A binder for this site on the SpoIIAA-like protein faced a mixed chemical problem. The edge of a strand offered backbone hydrogen bonds, while the helices around it placed aromatic rings among flexible, charged side chains. A few loops had to cover the nonpolar surface without leaving polar groups unpaired.

Target sequence: MDKQELRKSNGDVFFEAERATDNSFICVNWIGVQSLESIVMGGNLLLAMLRKQSCQTIVNNNHELVGPWEVGINFMAYKWAPEAKVLGVKFFAHILSYGIYGRSSFEAFAPLVKSFFEVASFEDESAAKTWAKVKAAPRKLNS

Starting nanobody: QVQLQESGGGLVQPGGSLRLSCAASGTLFSDNAMGWYRQAPGKERELVASISSDEDTAYAESVEGRFTISRDNVKNTLYLQMNSLKPEDTAMYYCRDDYYGSWGQGTQVTVSS

Co-folded model of the target and the binder:
């Protein structure tokens, strides 16, 4: 199982990434308050996972994310997203954090990456993963 | 705010066909990926079919070859053509704008002999 985590200096996990066993998606969880540095570290770990084995779909889970994350949007949109597209990412399922700030951060991010990926938003993990599995299915007419 | 209204559900015998429609308003329909989802009693909602703004399609394995998703960007309408219906297809069917996360109210499809 390709599972990775990152910790702050105090030992708290701030980022988890796990590849589904059928490689239909990589699910990432952002935990707690994020800084630009933590977003860069998590984003680069995800790129490293994609370099080892491509995956067309990212399930980005912000349920445990605390506070706004706009400080990381320029990195994610202008550095991370173009590289992820080159590595084969086509689909980005975003699971909103709780409360009103989750949607506002998503709405600042999503327009910047629509040209790289098909972007979908969800309030629950089950719907996002079901969507990701369908999008990962081989398209016989295009192969 | 996106508003979605499904229609075309009903009672049909196994092997029959139905065409679902979803009228969209309040958005740039042509710019957004759309999907049809279904929920049977006691089960979670599942994606049945998806269509991108470029009309790339994807289908759940259980319906591939039987269902066809399409869109009419002039009428702002999403369609699901359902052929060779089975009792297992019985569910409430929902239209969704996958970018905004907006759901329709649903239309019931019942397949029984």

All structures and binding outcomes here were computed, not measured. Numbering runs sequentially along each chain, not by an antibody scheme. Mutations were always in the nanobody, and their contact partners belonged to the target. Each trial modified, and was compared with, the best design so far, called the reference.

## Trial 1

Ala33Tyr, Asp56Leu and Tyr99Gln changed all three binding loops. Ala33 had rested against the target's Glu118, Asp56 had formed a salt bridge with Arg139, and Tyr99 had covered Ala110, Lys114 and Val119. Predicted affinity decreased sharply. Tyr33 still met Glu118, but Leu56 could only lean on Arg139 and Leu141, and Gln99 made little contact. Losing both an ion pair and aromatic packing probably hurt.

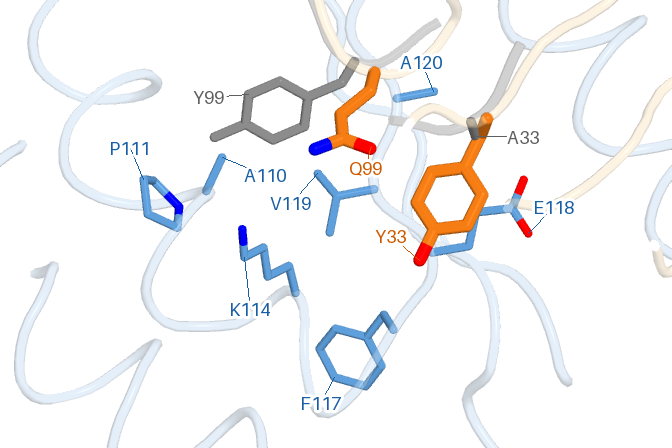
Tyr99Gln and Ala33Tyr near the target's Ala110, Lys114, Glu118 and Val119, with old side chains gray, new ones orange and target residues blue. Dashes in these pictures mark polar contacts in a single prediction; the text goes by what most predictions agree on, which may be fewer bonds.

## Trial 2

Arg96Tyr and Asp98Gln altered CDR3, where both original residues hydrogen-bonded to the backbone of the target's Ser121. Arg96 also lay against Phe122, and Asp98 bonded to Trp131. The pair disfavored binding in the model. Those contacts survived and Gln98 added a bond to Glu118, but the nanobody's Asp31 and Asn32 let go of Lys114, which may have outweighed the gain.

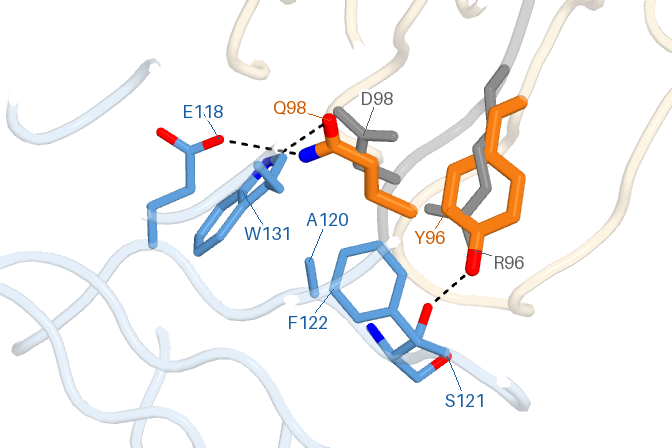
Asp98Gln and Arg96Tyr beside the target's Glu118, Ser121, Phe122 and Trp131.

## Trial 3

Arg96Tyr was next paired with Gly101Gln, at a glycine that had grazed the target's Ser121. Predicted affinity worsened greatly. No reliable binding geometry emerged, so contacts could not explain the loss, though the loop may have needed glycine's flexibility.

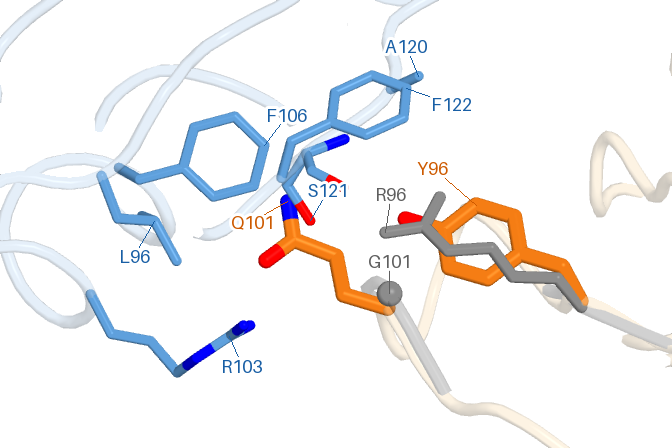
Gly101Gln and Arg96Tyr laid onto the reference pose, near the target's Arg103, Ser121 and Phe122.

## Trial 4

Arg96Leu and Tyr99Leu replaced the residues lying against the target's Phe122 and its Ala110, Lys114 and Val119 patch. Against the reference, the variant likely lost on binding by a wide margin. Leu96 kept Phe122 but could not hydrogen-bond to Ser121, and Leu99 left the patch for Phe106. Hydrophobicity alone seemed insufficient.

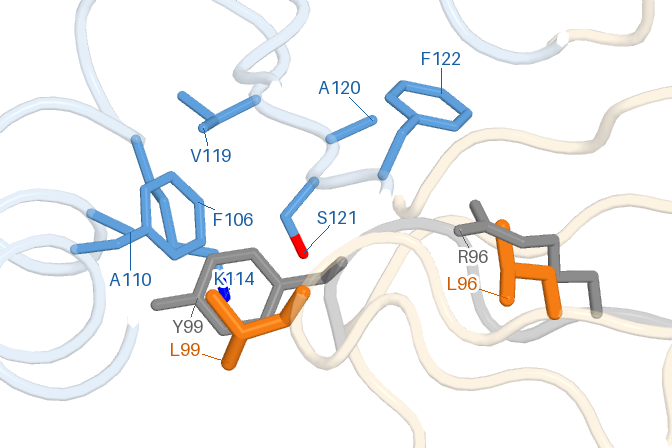
Tyr99Leu and Arg96Leu with the target's Phe106, Lys114, Ser121 and Phe122.

## Trial 5

Thr57Lys and Tyr59Leu changed CDR2 residues that only brushed the target's Arg139 and Val134, while Tyr99Asp removed the ring beside Lys114. The mutant was expected to bind less tightly than the reference. Lys57 found no lasting partner and Leu59 stayed peripheral. Asp99 formed a salt bridge with Lys114, but exposed ion pairs compete with water, and this one probably could not repay the lost packing.

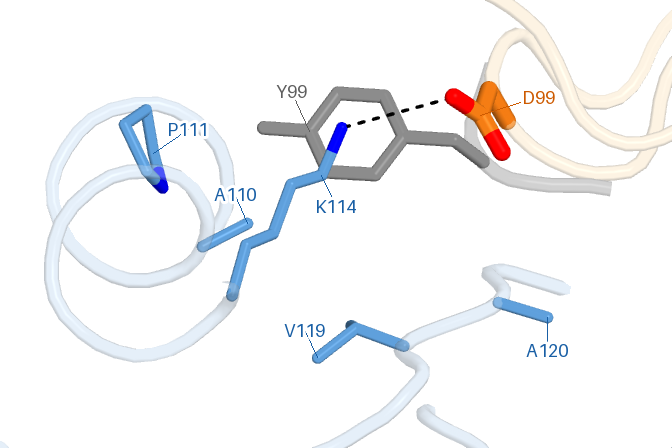
Tyr99Asp facing the target's Ala110, Lys114 and Val119.

## Trial 6

Ser52Pro, at a serine just within reach of the target's Glu118, accompanied Tyr99Asp on the Lys114 patch. The combination was predicted to be unfavorable for binding. Pro52 made only glancing contacts. Asp99 again paired with Lys114, and again the nanobody's Asp31 and Asn32 lost their bonds to that lysine, suggesting that it had merely changed partners.

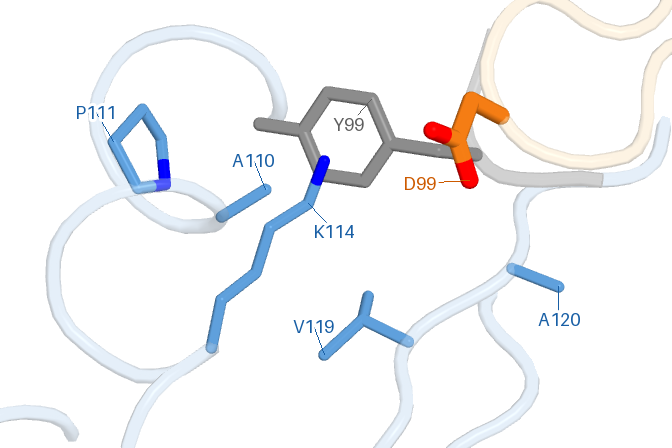
Tyr99Asp among the target's Ala110, Pro111, Lys114 and Val119.

## Trial 7

Ser50Glu, Asp98Leu and Tyr99Asn replaced residues that had engaged the target's Lys135, Trp131 and Lys114, respectively. Computed affinity fell steeply. The model could not place the nanobody with confidence, and with three contact points altered at once, the cause stayed open.

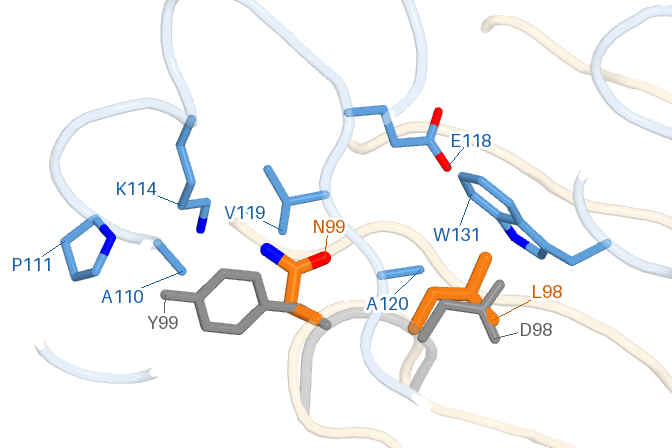
Tyr99Asn and Asp98Leu laid onto the reference pose, near the target's Lys114, Val119 and Trp131.

## Trial 8

Ser50Tyr, Tyr99Met and Tyr100Trp changed the serine bonded to the target's Lys135, the ring over Val119, and a residue whose backbone bonded to Arg103. Together they strongly disfavored predicted binding. No dependable complex was found, so crowding at position 50 and the loss of Tyr99 remained only possible explanations.

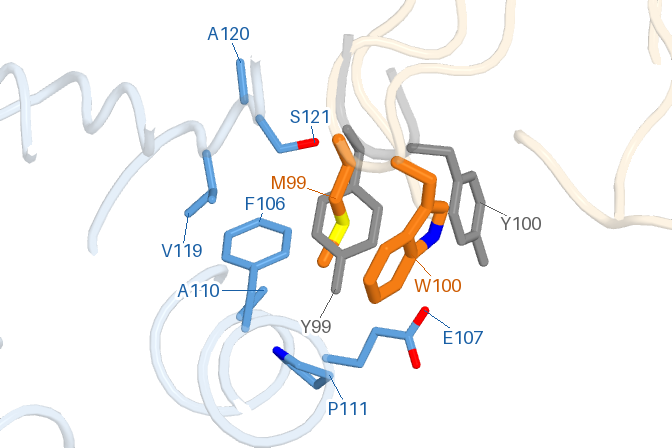
Tyr99Met and Tyr100Trp with the target's Phe106, Ala110, Val119 and Ser121.

## Trial 9

Asp31Leu and Ser52Gly changed a CDR1 residue whose backbone bonded to the target's Lys114 and the serine at the edge of Glu118. Predicted affinity improved, and the variant became the reference. Leu31 kept the backbone bond, while the nanobody's Ala33 and Ser53 gained hydrogen bonds to Glu118. Glycine may have let CDR2 settle closer, although neither mutation was tested alone.

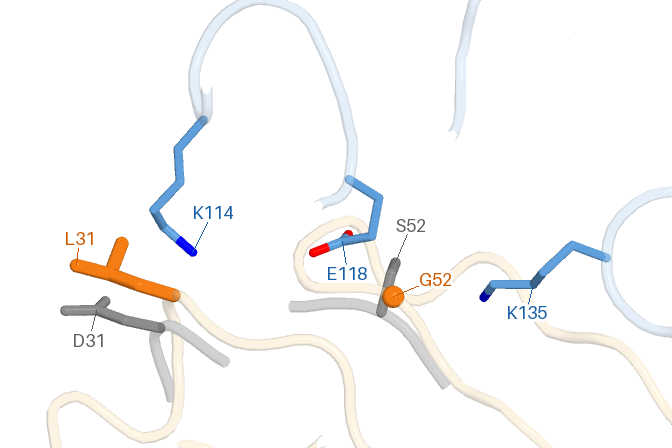
Asp31Leu and Ser52Gly near the target's Lys114, Glu118 and Lys135.

## Trial 10

Gly52Ile, Thr57Ile and Arg96Phe introduced hydrophobic side chains. Gly52 had skimmed the target's Glu118 and Lys135, Thr57 had lacked a stable partner, and Arg96 had held Ser121 and Phe122. The variant likely lost heavily to the reference on binding. Its placement was uncertain, but bulk at position 52 or the missing Ser121 bond could have contributed.

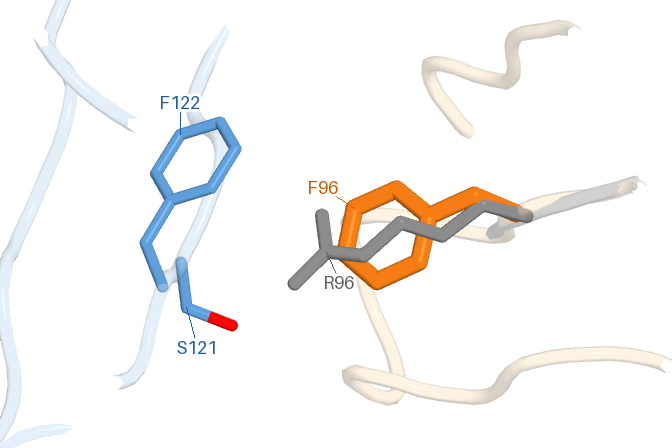
Arg96Phe laid onto the reference pose, beside the target's Ser121 and Phe122.

## Trial 11

Ile51Val trimmed a residue in faint contact with the target's Lys135, and Asp98Ile replaced the partner of Ser121 and Trp131. The mutant was expected to bind far more weakly than the reference. There was no trustworthy pose to inspect, though isoleucine, which branches next to the backbone, may have fitted poorly against the strand.

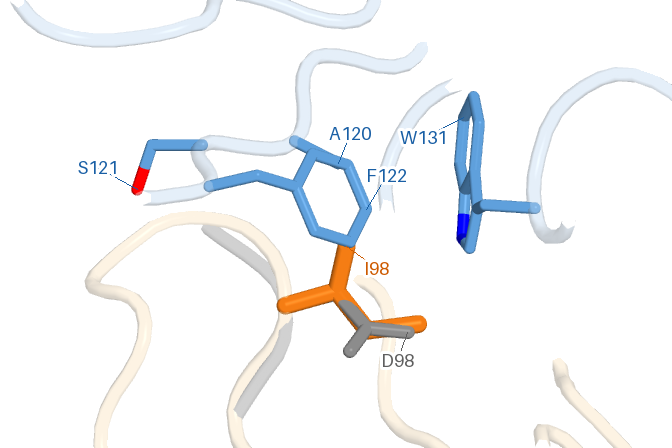
Asp98Ile laid onto the reference pose, near the target's Ser121, Phe122 and Trp131.

## Trial 12

Leu31Thr and Tyr100Gln changed residues that had bonded through their backbones to the target's Lys114 and Arg103. The pair was favorable for predicted binding and was carried forward. Both backbone bonds persisted, and the Thr31 hydroxyl added another to Lys114. That was a plausible source of the gain, which came despite losing the Glu118 hydrogen bonds acquired in trial 9.

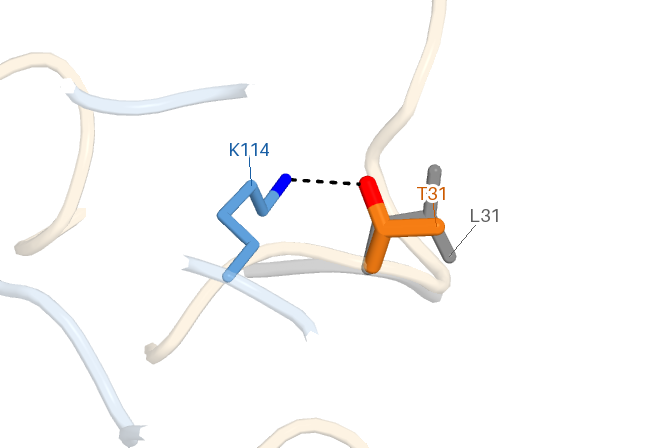
Leu31Thr beside the target's Lys114.

## Trial 13

Gly52Ser restored the original serine near the target's Glu118, and Tyr99Leu replaced the ring on Ala110, Lys114 and Val119. Modelled affinity decreased greatly. Ser52 hardly engaged Glu118, Leu99 reached Phe106 at the expense of Ala110, and the nanobody's Asp56 lost its salt bridge to Arg139. Both loops appeared to fit less well.

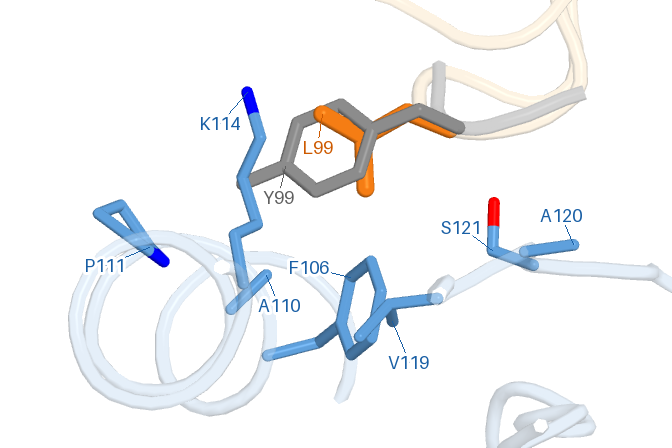
Tyr99Leu among the target's Phe106, Ala110, Lys114 and Val119.

## Trial 14

Gly52Ser and Tyr99Leu, beside the target's Glu118 and Lys114, were repeated with Leu28Asp, at a residue with no consistent contact. The set disfavored predicted binding, though less severely than the pair alone. Ser52 lay against Glu118, and Leu99 missed Val119. Asp28 formed a salt bridge with Lys114, which may have softened the loss, although the nanobody's Thr31 gave up its backbone bond there.

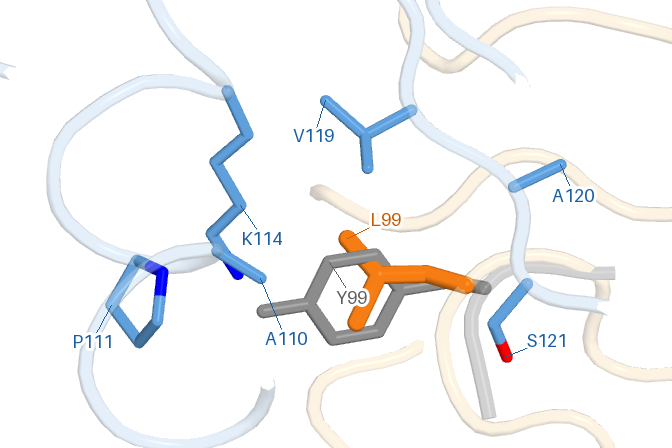
Tyr99Leu near the target's Ala110, Lys114 and Val119.

## Trial 15

Leu28Asp was combined with Ala33Ser and Asp98Met. Leu28 had been unengaged, Ala33 had touched the target's Glu118, and Asp98 had bonded to Ser121 and Trp131. Predicted affinity improved, making this the reference. Ser33 hydrogen-bonded to Glu118, and Met98 kept the backbone pairing with Ser121 while nestling against Phe122 and Trp131. The nanobody's Ser50 now bonded to Trp131, and its Asp56 gained a salt bridge to Lys135.

Methionine's flexible, unbranched chain plausibly suited the aromatic surface better than the charged, polar or branched residues tried there. Asp28 made no steady contact, but none of the three mutations could be credited individually.

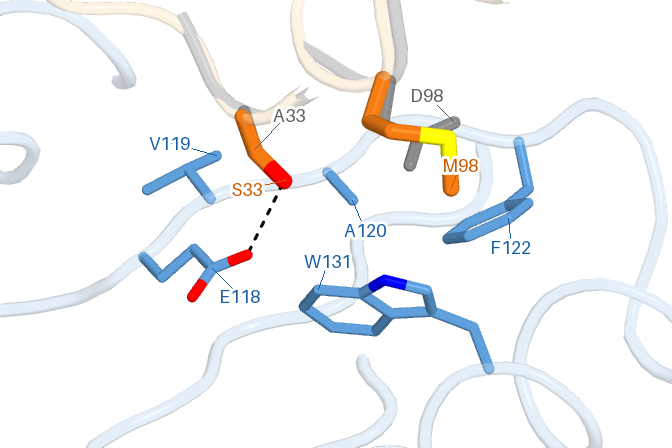
Asp98Met and Ala33Ser with the target's Glu118, Phe122 and Trp131.

## Trial 16

Ser33Tyr and Gly52Arg enlarged the serine bonded to the target's Glu118 and the glycine skirting Glu118 and Lys135. Against the reference, the variant likely lost badly on binding. No convincing pose was obtained, but two large side chains may have crowded the space around Glu118.

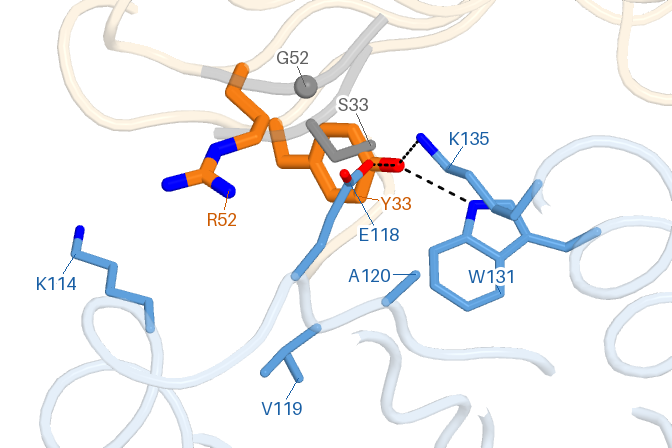
Ser33Tyr and Gly52Arg near the target's Lys114, Glu118 and Lys135.

## What the predictions favored

The best design came from trial 15. It carried Leu28Asp, Asp31Thr, Ala33Ser, Ser52Gly, Asp98Met and Tyr100Gln, and was predicted to bind far better than the start, with a confidently modelled interface.

Final nanobody: QVQLQESGGGLVQPGGSLRLSCAASGTDFSTNSMGWYRQAPGKERELVASIGSDEDTAYAESVEGRFTISRDNVKNTLYLQMNSLKPEDTAMYYCRDMYQGSWGQGTQVTVSS

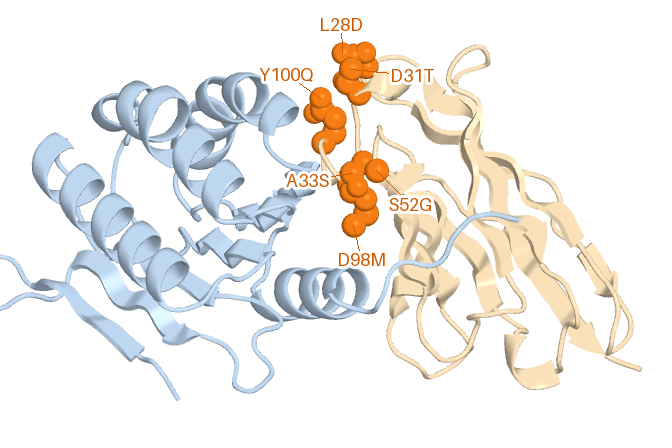
The final complex, with the target pale blue, the nanobody pale orange and side chains that differ from the start as orange spheres.

The predictions favored a CDR3 paired with the backbone of the target's Ser121. Arg96 supplied a hydrogen bond there, Met98 a flexible nonpolar chain for Phe122 and Trp131, and Tyr99 a ring over Ala110, Lys114 and Val119. Every variant replacing Arg96 or Tyr99 fared worse, though always alongside other mutations. Position 100, which bonded through its backbone, tolerated change.

Around this core, the models favored small polar nanobody residues: Thr31 and Asn32 for the target's Lys114, Ser33 for Glu118, and Ser50 for Trp131 and Lys135. Gly52 left room, acidic Asp56 paired with Lys135 and Arg139, and nonpolar Leu47 covered Trp131 and Val134. The predictions argued against bulk at positions 33, 50 and 52, branched hydrophobic residues at 98, and trading the Tyr99 ring for a salt bridge.